# A nanobody against a YdhG-like protein, swap by swap

The nanobody covered a surface of a YdhG-like domain-containing protein built mainly from strands and loops, where aromatic and methionine side chains lay among lysines and small polar groups. Structures and outcomes here were computed, and no affinity was measured.

Target: MTMFAKVPDEYIEKLPEERKAAVSKLRETIKSNLPKGFEECINYKMIGFVVPHSLHPDGYHCDPKLPLPFINIASQKKFIALYHMGIYSNKALLDWFVAEYPRHVNTKLDMGKSCIRFKNINKIPYTLIAKLCQKMTPQDWITLYEQNIKNHEK

Starting binder: QVQLQESGGGLVQPGGSLRLSCAASGFTSPIILMGWFRQAPGKEREFVAASLSFFGTTNYADSVKGRFTISTDNAKNTVYLQMNSLNSGDTAVYYCAAADSPIDVSDDEEDYDYWGQGTQVTVSS

Folding the sequences together gives this model.
């Protein structure tokens, strides 16, 4: 039986107790540092930060009824995941993040094809993530998405 | 309940092509991760390809890179595997798999919750 959270607070309430503090701090770090215009919601069964249809009426090309995703966070079985679509779509931003990462924590950066994985919940670099969140406005993301993702990933 | 049904298998000559389809039914939300695995006689099931619809990313086993393409049609709740330049090493039962939990594109069969019954692909001269 799968009970999907309808709002971010509910998502956190349903987490294993040992995951609640880290996911809550990650959520608050992102929420407090994103430029105005992004909207927090449940998106793809995760806590999401999206560009609402009011700012991008076309929505997401994979499912236009959904808002354009930017960041998602999730507690997965073996790690906490950060999905940041901007860092996966912009080489300069990726290179900056990779270079900065060892200056903040002593664990190796663990990036999959779609998400950054935090297996050690005590080694999440919240200050670096805060800086990352400040790098792109909704308009910056819309521009990058339209140029590099929507039009190239036919 | 989510159910997966593969189709499109068959007999093909070396160098030929086949397109596998996997129709998903019985779900009430988007399936986030879909993948293909295969099992040759006497061998363990192995990863072929996966697609994460949320992020639009894919992953391929090294043995099929450049020859196989995974794709999805969300309107039909269907995932495809286009298989080109087939050789005898591609002979296997091909299984569609899905997960409704958001994870990265995964080559680990334990990350998949739902499995189809398989479709036979045979490459012979």
């Amino acid at each position: 039986m799968t009970m999907f959270a309808k709002v971010p607070d509910e998502y956190i309430e349903k987490l294993p107790e040992e995951r609640k503090a880290a996911v809550s701090k990650l959520r608050e770090t992102i929420k407090s540092n994103l430029p105005k215009g992004f909207e927090e919601c449940i998106n793809y069964k995760m806590i999401g930060f999206v560009v609402p249809h009011s700012l991008h009426p076309d929505g997401y090309h994979c499912d236009p009824k959904l808002p354009l995703p930017f960041i998602n966070i999730a507690s997965q079985k073996k790690f906490i995941a950060l999905y940041h679509m901007g860092i996966y779509s912009n080489k300069a931003l990726l290179d900056w993040f990779v270079a900065e990462y060892p200056r903040h924590v002593n664990t190796k950066l663990d990036m999959g094809k779609s998400c950054i994985r935090f297996k050690n919940i005590n080694k999440i670099p919240y200050t670096l993530i805060a800086k990352l969140c400040q790098k792109m406005t909704p308009q910056d993301w819309i521009t990058l998405y339209e140029q590099n993702i929507k039009n190239h990933e036919k | 309940q989510v159910q997966l049904q593969e189709s499109g298998g068959g007999l093909v000559q070396p160098g030929g092509s086949l397109r596998l389809s996997c129709a998903a039914s019985g779900f009430t939300s988007p399936i986030i991760l879909m993948g293909w695995f295969r099992q040759a006689p006497g061998k363990e099931r192995e990863f072929v390809a996966a697609s994460l619809s949320f992020f639009g990313t894919t992953n391929y086993a090294d043995s099929v890179k450049g020859r196989f393409t995974i794709s999805t049609d969300n309107a039909k709740n269907t995932v495809y595997l286009q298989m080109n330049s087939l050789n005898s090493g591609d002979t296997a039962v091909y299984y569609c798999a899905a997960a409704d939990s958001p994870i990265d594109v995964s080559d680990d069969e334990e990350d998949y919750d739902y499995w189809g019954q398989g479709t036979q692909v045979t490459v012979s001269s």

Numbering ran sequentially along each chain, without an antibody scheme. Initially, binder CDR1 met target Y44 and K45, CDR2 covered a largely nonpolar patch including Y83 and M85, and CDR3 reached Q76 and the G112–C115 stretch. Every swap was in the binder, and each mutant was compared with the parent sequence, the best design so far.

## Mutant 1

Owing to S to K at position 53, F to Y at 54, F to W at 55 and D to E at 104, the complex was predicted to weaken. Y54 and W55 added hydrogen bonds, but the longer E104 lost those to target S114, as did binder T57. These losses perhaps outweighed the gains, and the swaps were dropped.

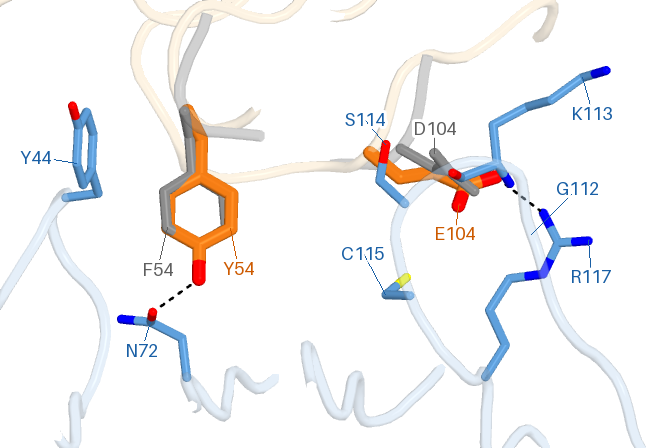
Swaps F to Y at 54 and D to E at 104 near target N72 and S114, with old side chains gray, new ones orange and target residues blue. Only one of the repeated predictions is pictured each time, with dashes for its possible hydrogen bonds; the description keeps to bonds found in a majority of the models.

## Mutant 2

The mutant with S to D at position 29, I to F at 32, L to F at 52 and F to Y at 54 gained predicted strength over the parent sequence. D29 traded a hydrogen bond to target K45 for packing against F4 and K45. F32 reached target K45 as well as Y44, F52 settled against Y83 and S114, and Y54's hydroxyl bonded to N72. Broader aromatic packing probably helped, and all four swaps were carried forward.

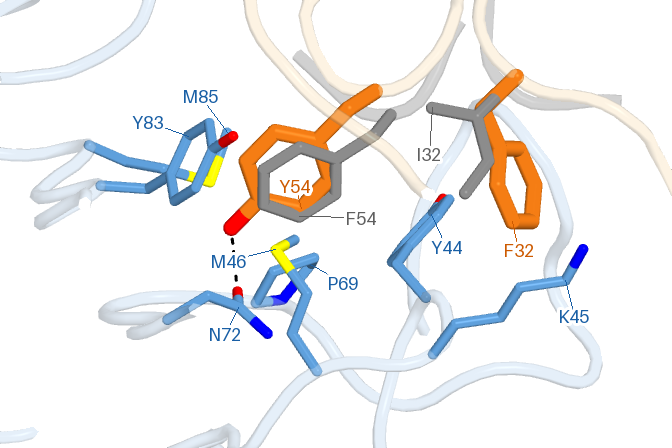
Swaps F to Y at 54 and I to F at 32 near target Y44, K45 and N72.

## Mutant 3

Modeling suggested that, upon swapping Y to H at position 54, T to S at 57, N to R at 59 and D to E at 104, the binder lost much affinity. No reliable pose emerged, and the swaps were discarded. Binder N59 had hydrogen-bonded to target K113, which might repel an arginine.

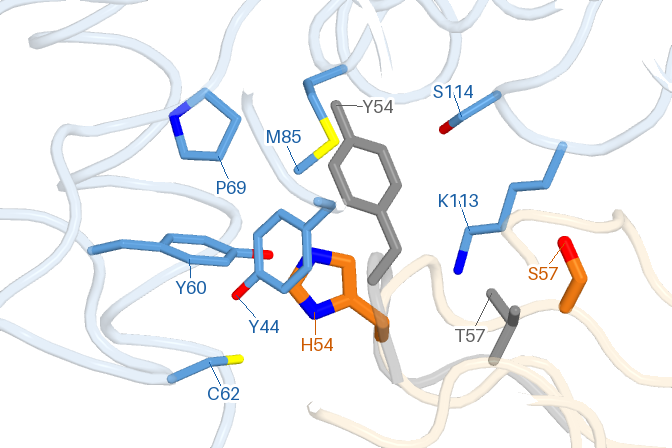
Swaps Y to H at 54 and T to S at 57 near target Y44 and S114.

## Mutant 4

The binder bearing F to S at position 52, Y to I at 54, I to T at 103 and D to Q at 104 was predicted to engage far less tightly. Its placement was uncertain, though removing both rings that had lain against target Y83 plausibly hurt. The parent sequence stayed.

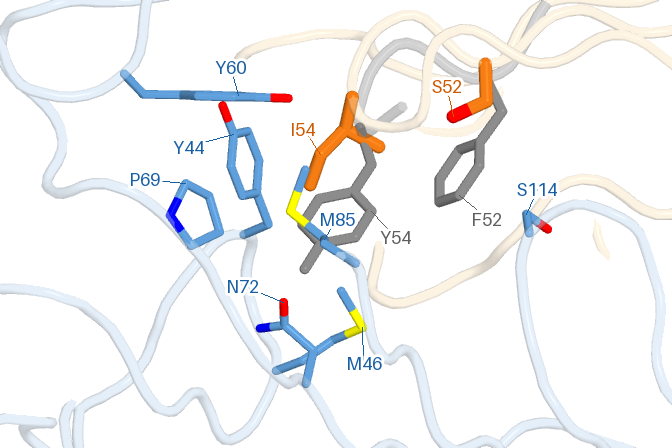
Swaps Y to I at 54 and F to S at 52 near target Y44 and S114.

## Mutant 5

With I to V at position 103 and D to N at 108, the modeled complex weakened. V103 still packed against target Q76, while N108 lost only a glancing contact with K78. The contacts did not explain the decline, and neither swap was kept.

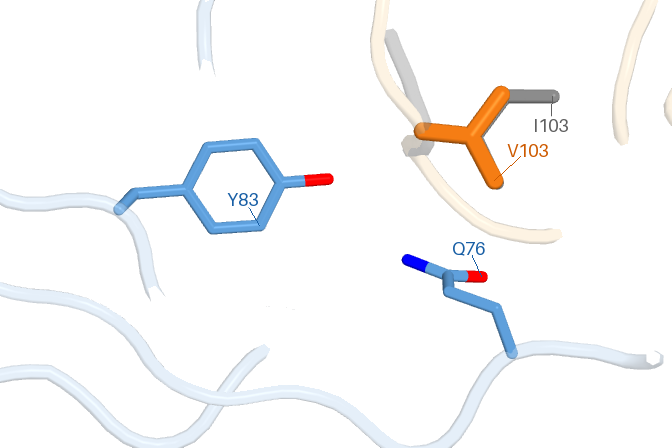
Swap I to V at 103 near target Q76 and Y83.

## Mutant 6

The mutant with F to I at position 32, F to M at 52, Y to F at 54 and A to V at 99 lost predicted strength and was set aside. I32 and M52 only grazed surfaces the rings had covered, F54 lacked the hydroxyl for target N72, and V99 made no lasting contact. This largely reversed mutant 2, supporting the value of its aromatic swaps as a group.

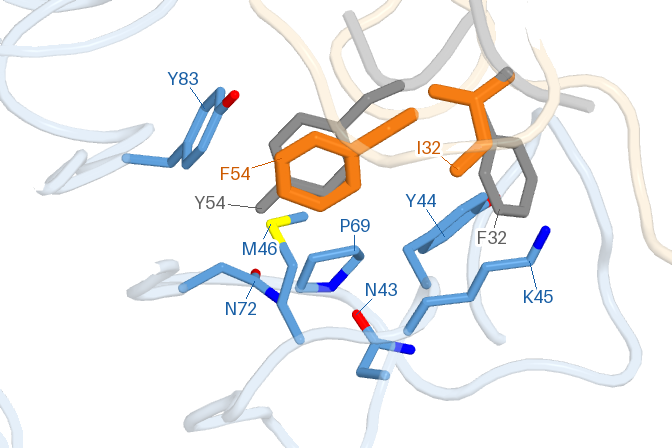
Swaps Y to F at 54 and F to I at 32 near target Y44, K45 and N72.

## Mutant 7

Modeling suggested that swapping F to M at position 32, T to H at 57, V to E at 105 and E to W at 110 cost much affinity. No dependable pose remained, and the mutant was dropped. It may have missed F32's ring against target Y44 and T57's hydroxyl at S114.

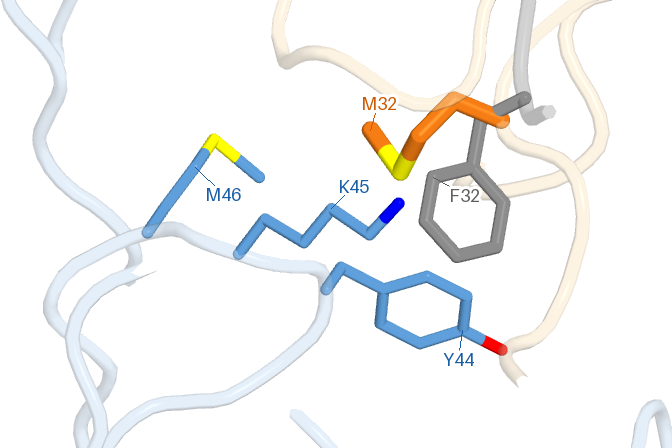
Swap F to M at 32 near target Y44 and K45.

## Mutant 8

The binder bearing F to R at position 52, N to Y at 59, D to T at 100 and S to Y at 101 was expected to bind far less tightly. The pose was unresolved, but replacing the ring against target Y83 with a positive charge, near a lysine-bearing loop, was one possible cause. Nothing was retained.

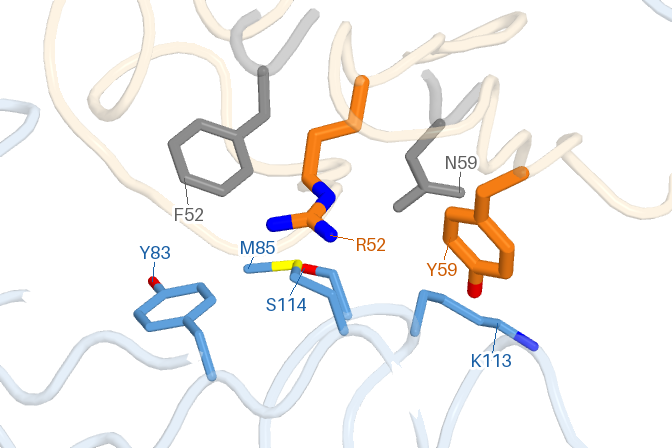
Swaps F to R at 52 and N to Y at 59 near target Y83 and K113.

## Mutant 9

Owing to D to F at position 29, T to N at 57, T to K at 58 and P to W at 102, the predicted complex weakened sharply. It had no trustworthy pose and was discarded. Binder P102 had fitted against target K45 and M46, where tryptophan was perhaps too bulky.

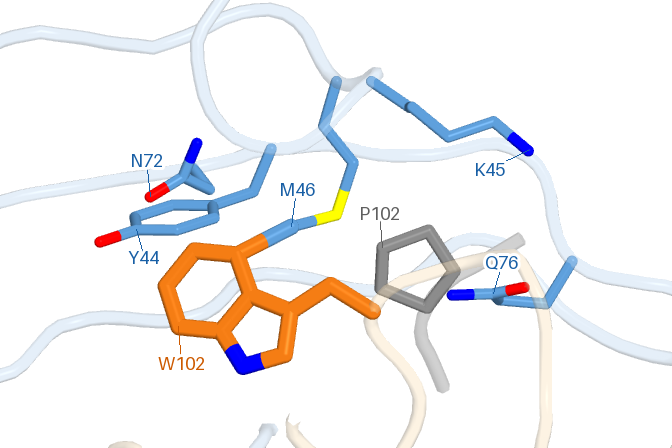
Swap P to W at 102 near target K45, M46 and Q76.

## Mutant 10

The mutant with N to Y at position 59 and D to Q at 104 lost predicted strength and was not kept. Y59 still touched target K113 but lost its hydrogen bond. Q104 kept bonds to the target backbone, yet both it and T57 lost the S114 side chain. That loop seemed to prefer a short carboxylate at 104.

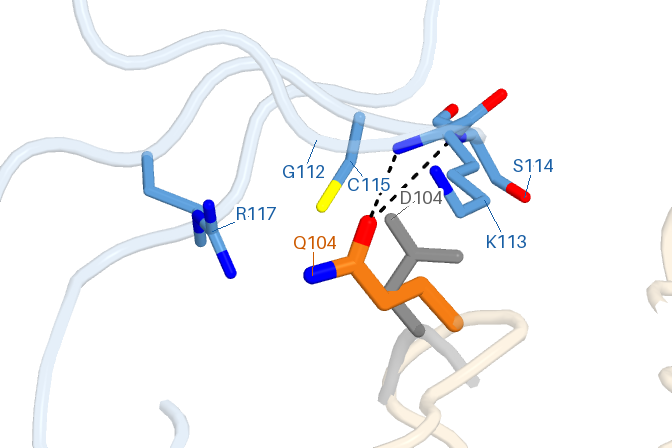
Swap D to Q at 104 near target K113, S114 and C115.

## Mutant 11

Modeling suggested that, upon swapping Y to F at position 54, T to L at 57, I to T at 103 and D to P at 108, the binder lost much affinity. F54 and L57 lacked the hydroxyls that had bonded target N72 and S114. The pose also shifted, obscuring individual effects, and the parent sequence stayed.

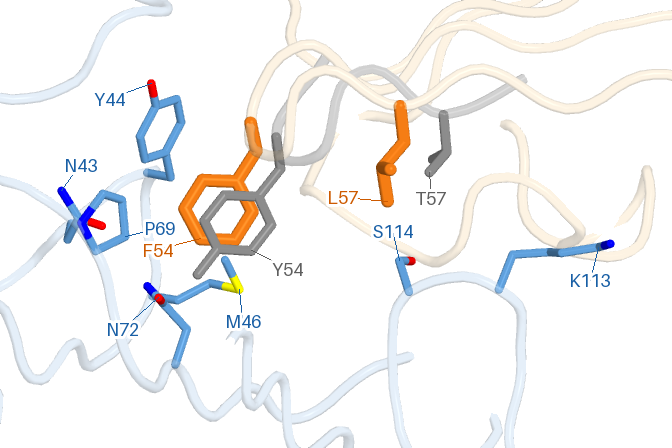
Swaps Y to F at 54 and T to L at 57 near target N72 and S114.

## Mutant 12

The binder bearing Y to K at position 54, F to Y at 55, N to L at 59 and P to F at 102 was predicted to engage far less tightly. It could not be placed reliably and was dropped. Burying lysine where Y54 had covered target P69 and Y83 might have been costly.

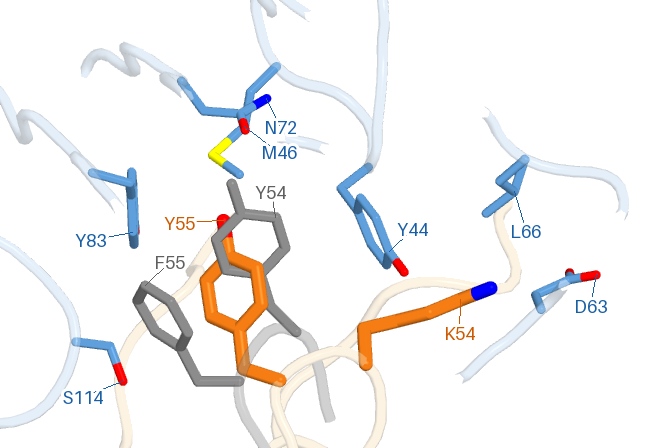
Swaps Y to K at 54 and F to Y at 55 near target Y44 and Y83, with the mutant laid onto the earlier pose.

## Mutant 13

With I to N at position 103, V to D at 105, D to W at 108 and E to W at 110, the modeled complex weakened. The binder shifted: N103 left target Q76 for the K77 backbone, D105 moved from K113 toward F79, and the tryptophans met K113 and S114. These contacts apparently did not repay the hydrogen bonds lost by binder T57 and D100, and the swaps were dropped.

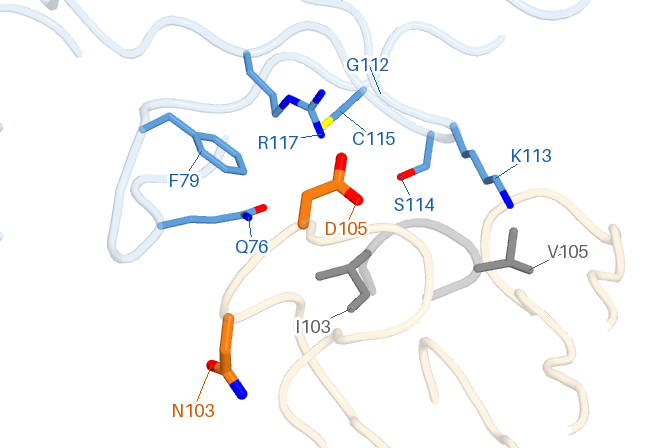
Swaps V to D at 105 and I to N at 103 near target Q76 and F79, with the old binder laid onto the new pose.

## Mutant 14

The mutant with D to W at position 29 and P to Q at 102 lost much predicted strength and was discarded. W29 kept target K45 but lost F4. Q102 gave up proline's packing on K45 and M46 and its backbone bond to Q76, suggesting that the rigid ring had positioned CDR3.

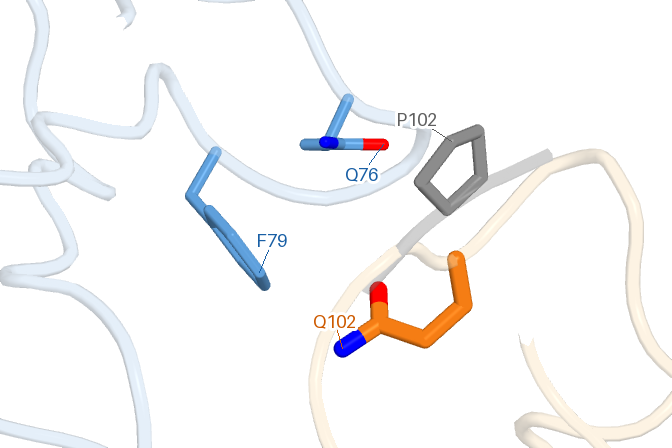
Swap P to Q at 102 near target Q76 and F79, with the old binder laid onto the new pose.

## Mutant 15

Modeling suggested that, upon swapping P to D at position 30, Y to P at 54, N to D at 59 and S to T at 101, the binder gained affinity. D30 made a backbone hydrogen bond to target K45, and D59 formed a salt bridge with K113, while T101 had no steady partner. P54 kept target Y44 and the backbone bond to Y60 but surrendered P69, N72 and Y83, so an aromatic ring there appeared dispensable. This became the parent sequence.

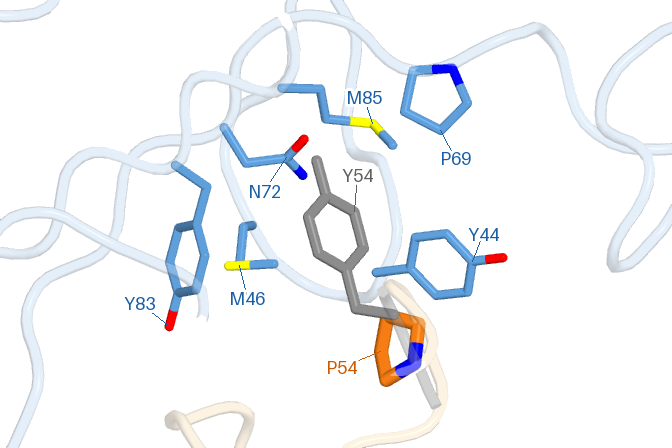
Swap Y to P at 54 near target Y44, P69, N72 and Y83.

## Mutant 16

The binder bearing F to W at position 32, P to I at 54, T to M at 101 and D to I at 104 was expected to bind far less tightly. No credible pose emerged, and the swaps were dropped. Isoleucine's side chain could not reproduce D104's hydrogen bonds to target K113 and S114, a likely contributor.

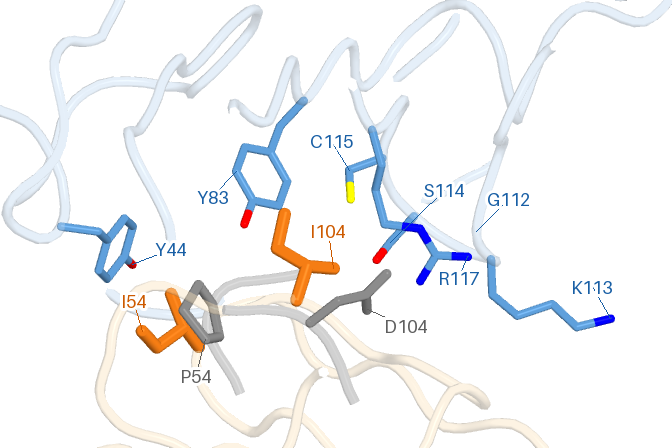
Swaps D to I at 104 and P to I at 54 near target Y44, K113 and S114.

## Mutant 17

Owing to D to P at position 30, L to A at 33, I to T at 103 and D to P at 108, the predicted complex weakened greatly. In a shifted pose, P30 lost the backbone bond to target K45, and T103 left Q76. Positions 33 and 108 had no steady contacts before or after, though they may have shaped the loops. The parent sequence stayed.

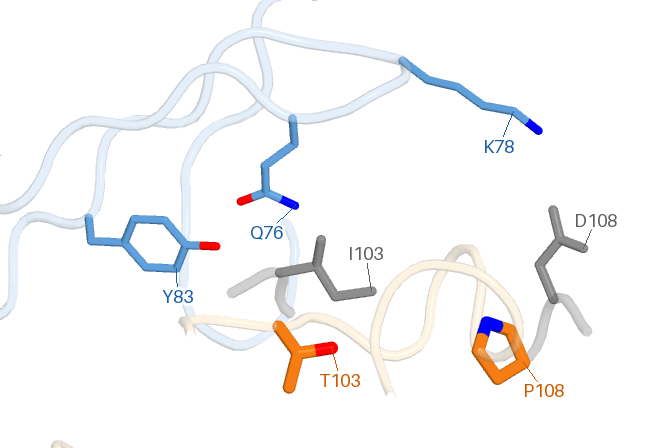
Swaps I to T at 103 and D to P at 108 near target Q76 and K78.

## Mutant 18

The mutant with T to V at position 101 and I to L at 103 gained predicted strength, and both swaps were kept. V101 brushed target Q76, and L103 packed against it as isoleucine had. Neighboring D104 gained hydrogen bonds to target Y83 and the C115 backbone, so the benefit may have come from reseating CDR3.

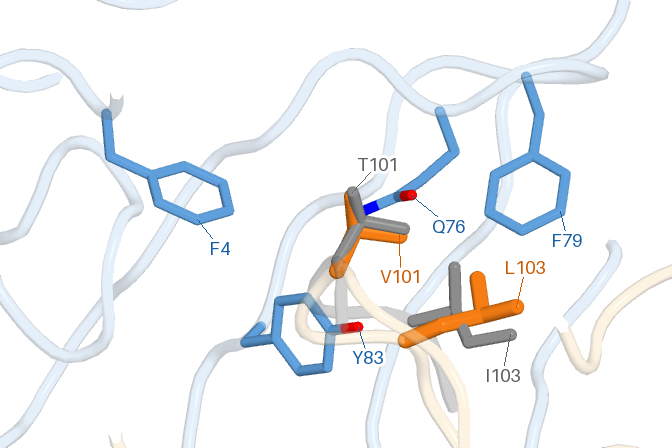
Swaps I to L at 103 and T to V at 101 near target Q76 and Y83.

## What the predictions favored

The best design combined mutants 2, 15 and 18. It was predicted to bind far better than the start, with moderate confidence in its interface.

Final binder: QVQLQESGGGLVQPGGSLRLSCAASGFTDDIFLMGWFRQAPGKEREFVAASFSPFGTTDYADSVKGRFTISTDNAKNTVYLQMNSLNSGDTAVYYCAAADVPLDVSDDEEDYDYWGQGTQVTVSS

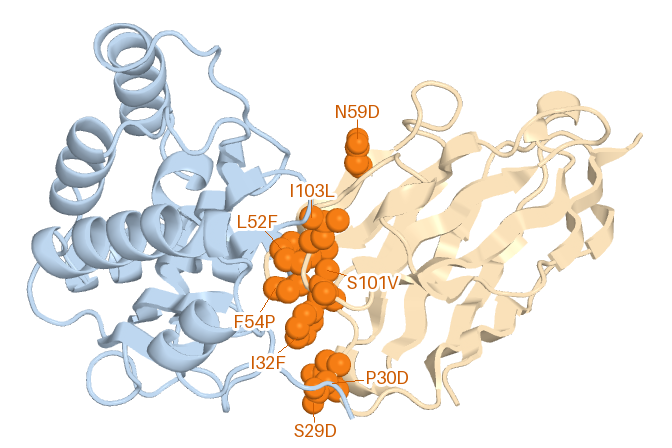
The final complex, with the target pale blue, the binder pale orange and side chains differing from the start as orange spheres.

The predictions favored acidic binder residues facing the target's lysines, D29 and D30 at K45 and D59 at K113. They favored phenylalanines at 32 and 52, against target Y44 and Y83, and at 55, which finally covered the M46, P69, N72 and Y83 patch once held by position 54, now a proline. Binder T57's hydroxyl and D104's short carboxylate held the target's S114 loop, while compact P102 and nonpolar L103 met Q76.

Because swaps came in groups, individual preferences remained inferences. The predictions argued against replacing D104, P102 or T57, removing the rings at 32 and 52, shrinking 103, or adding positive charge to CDR2.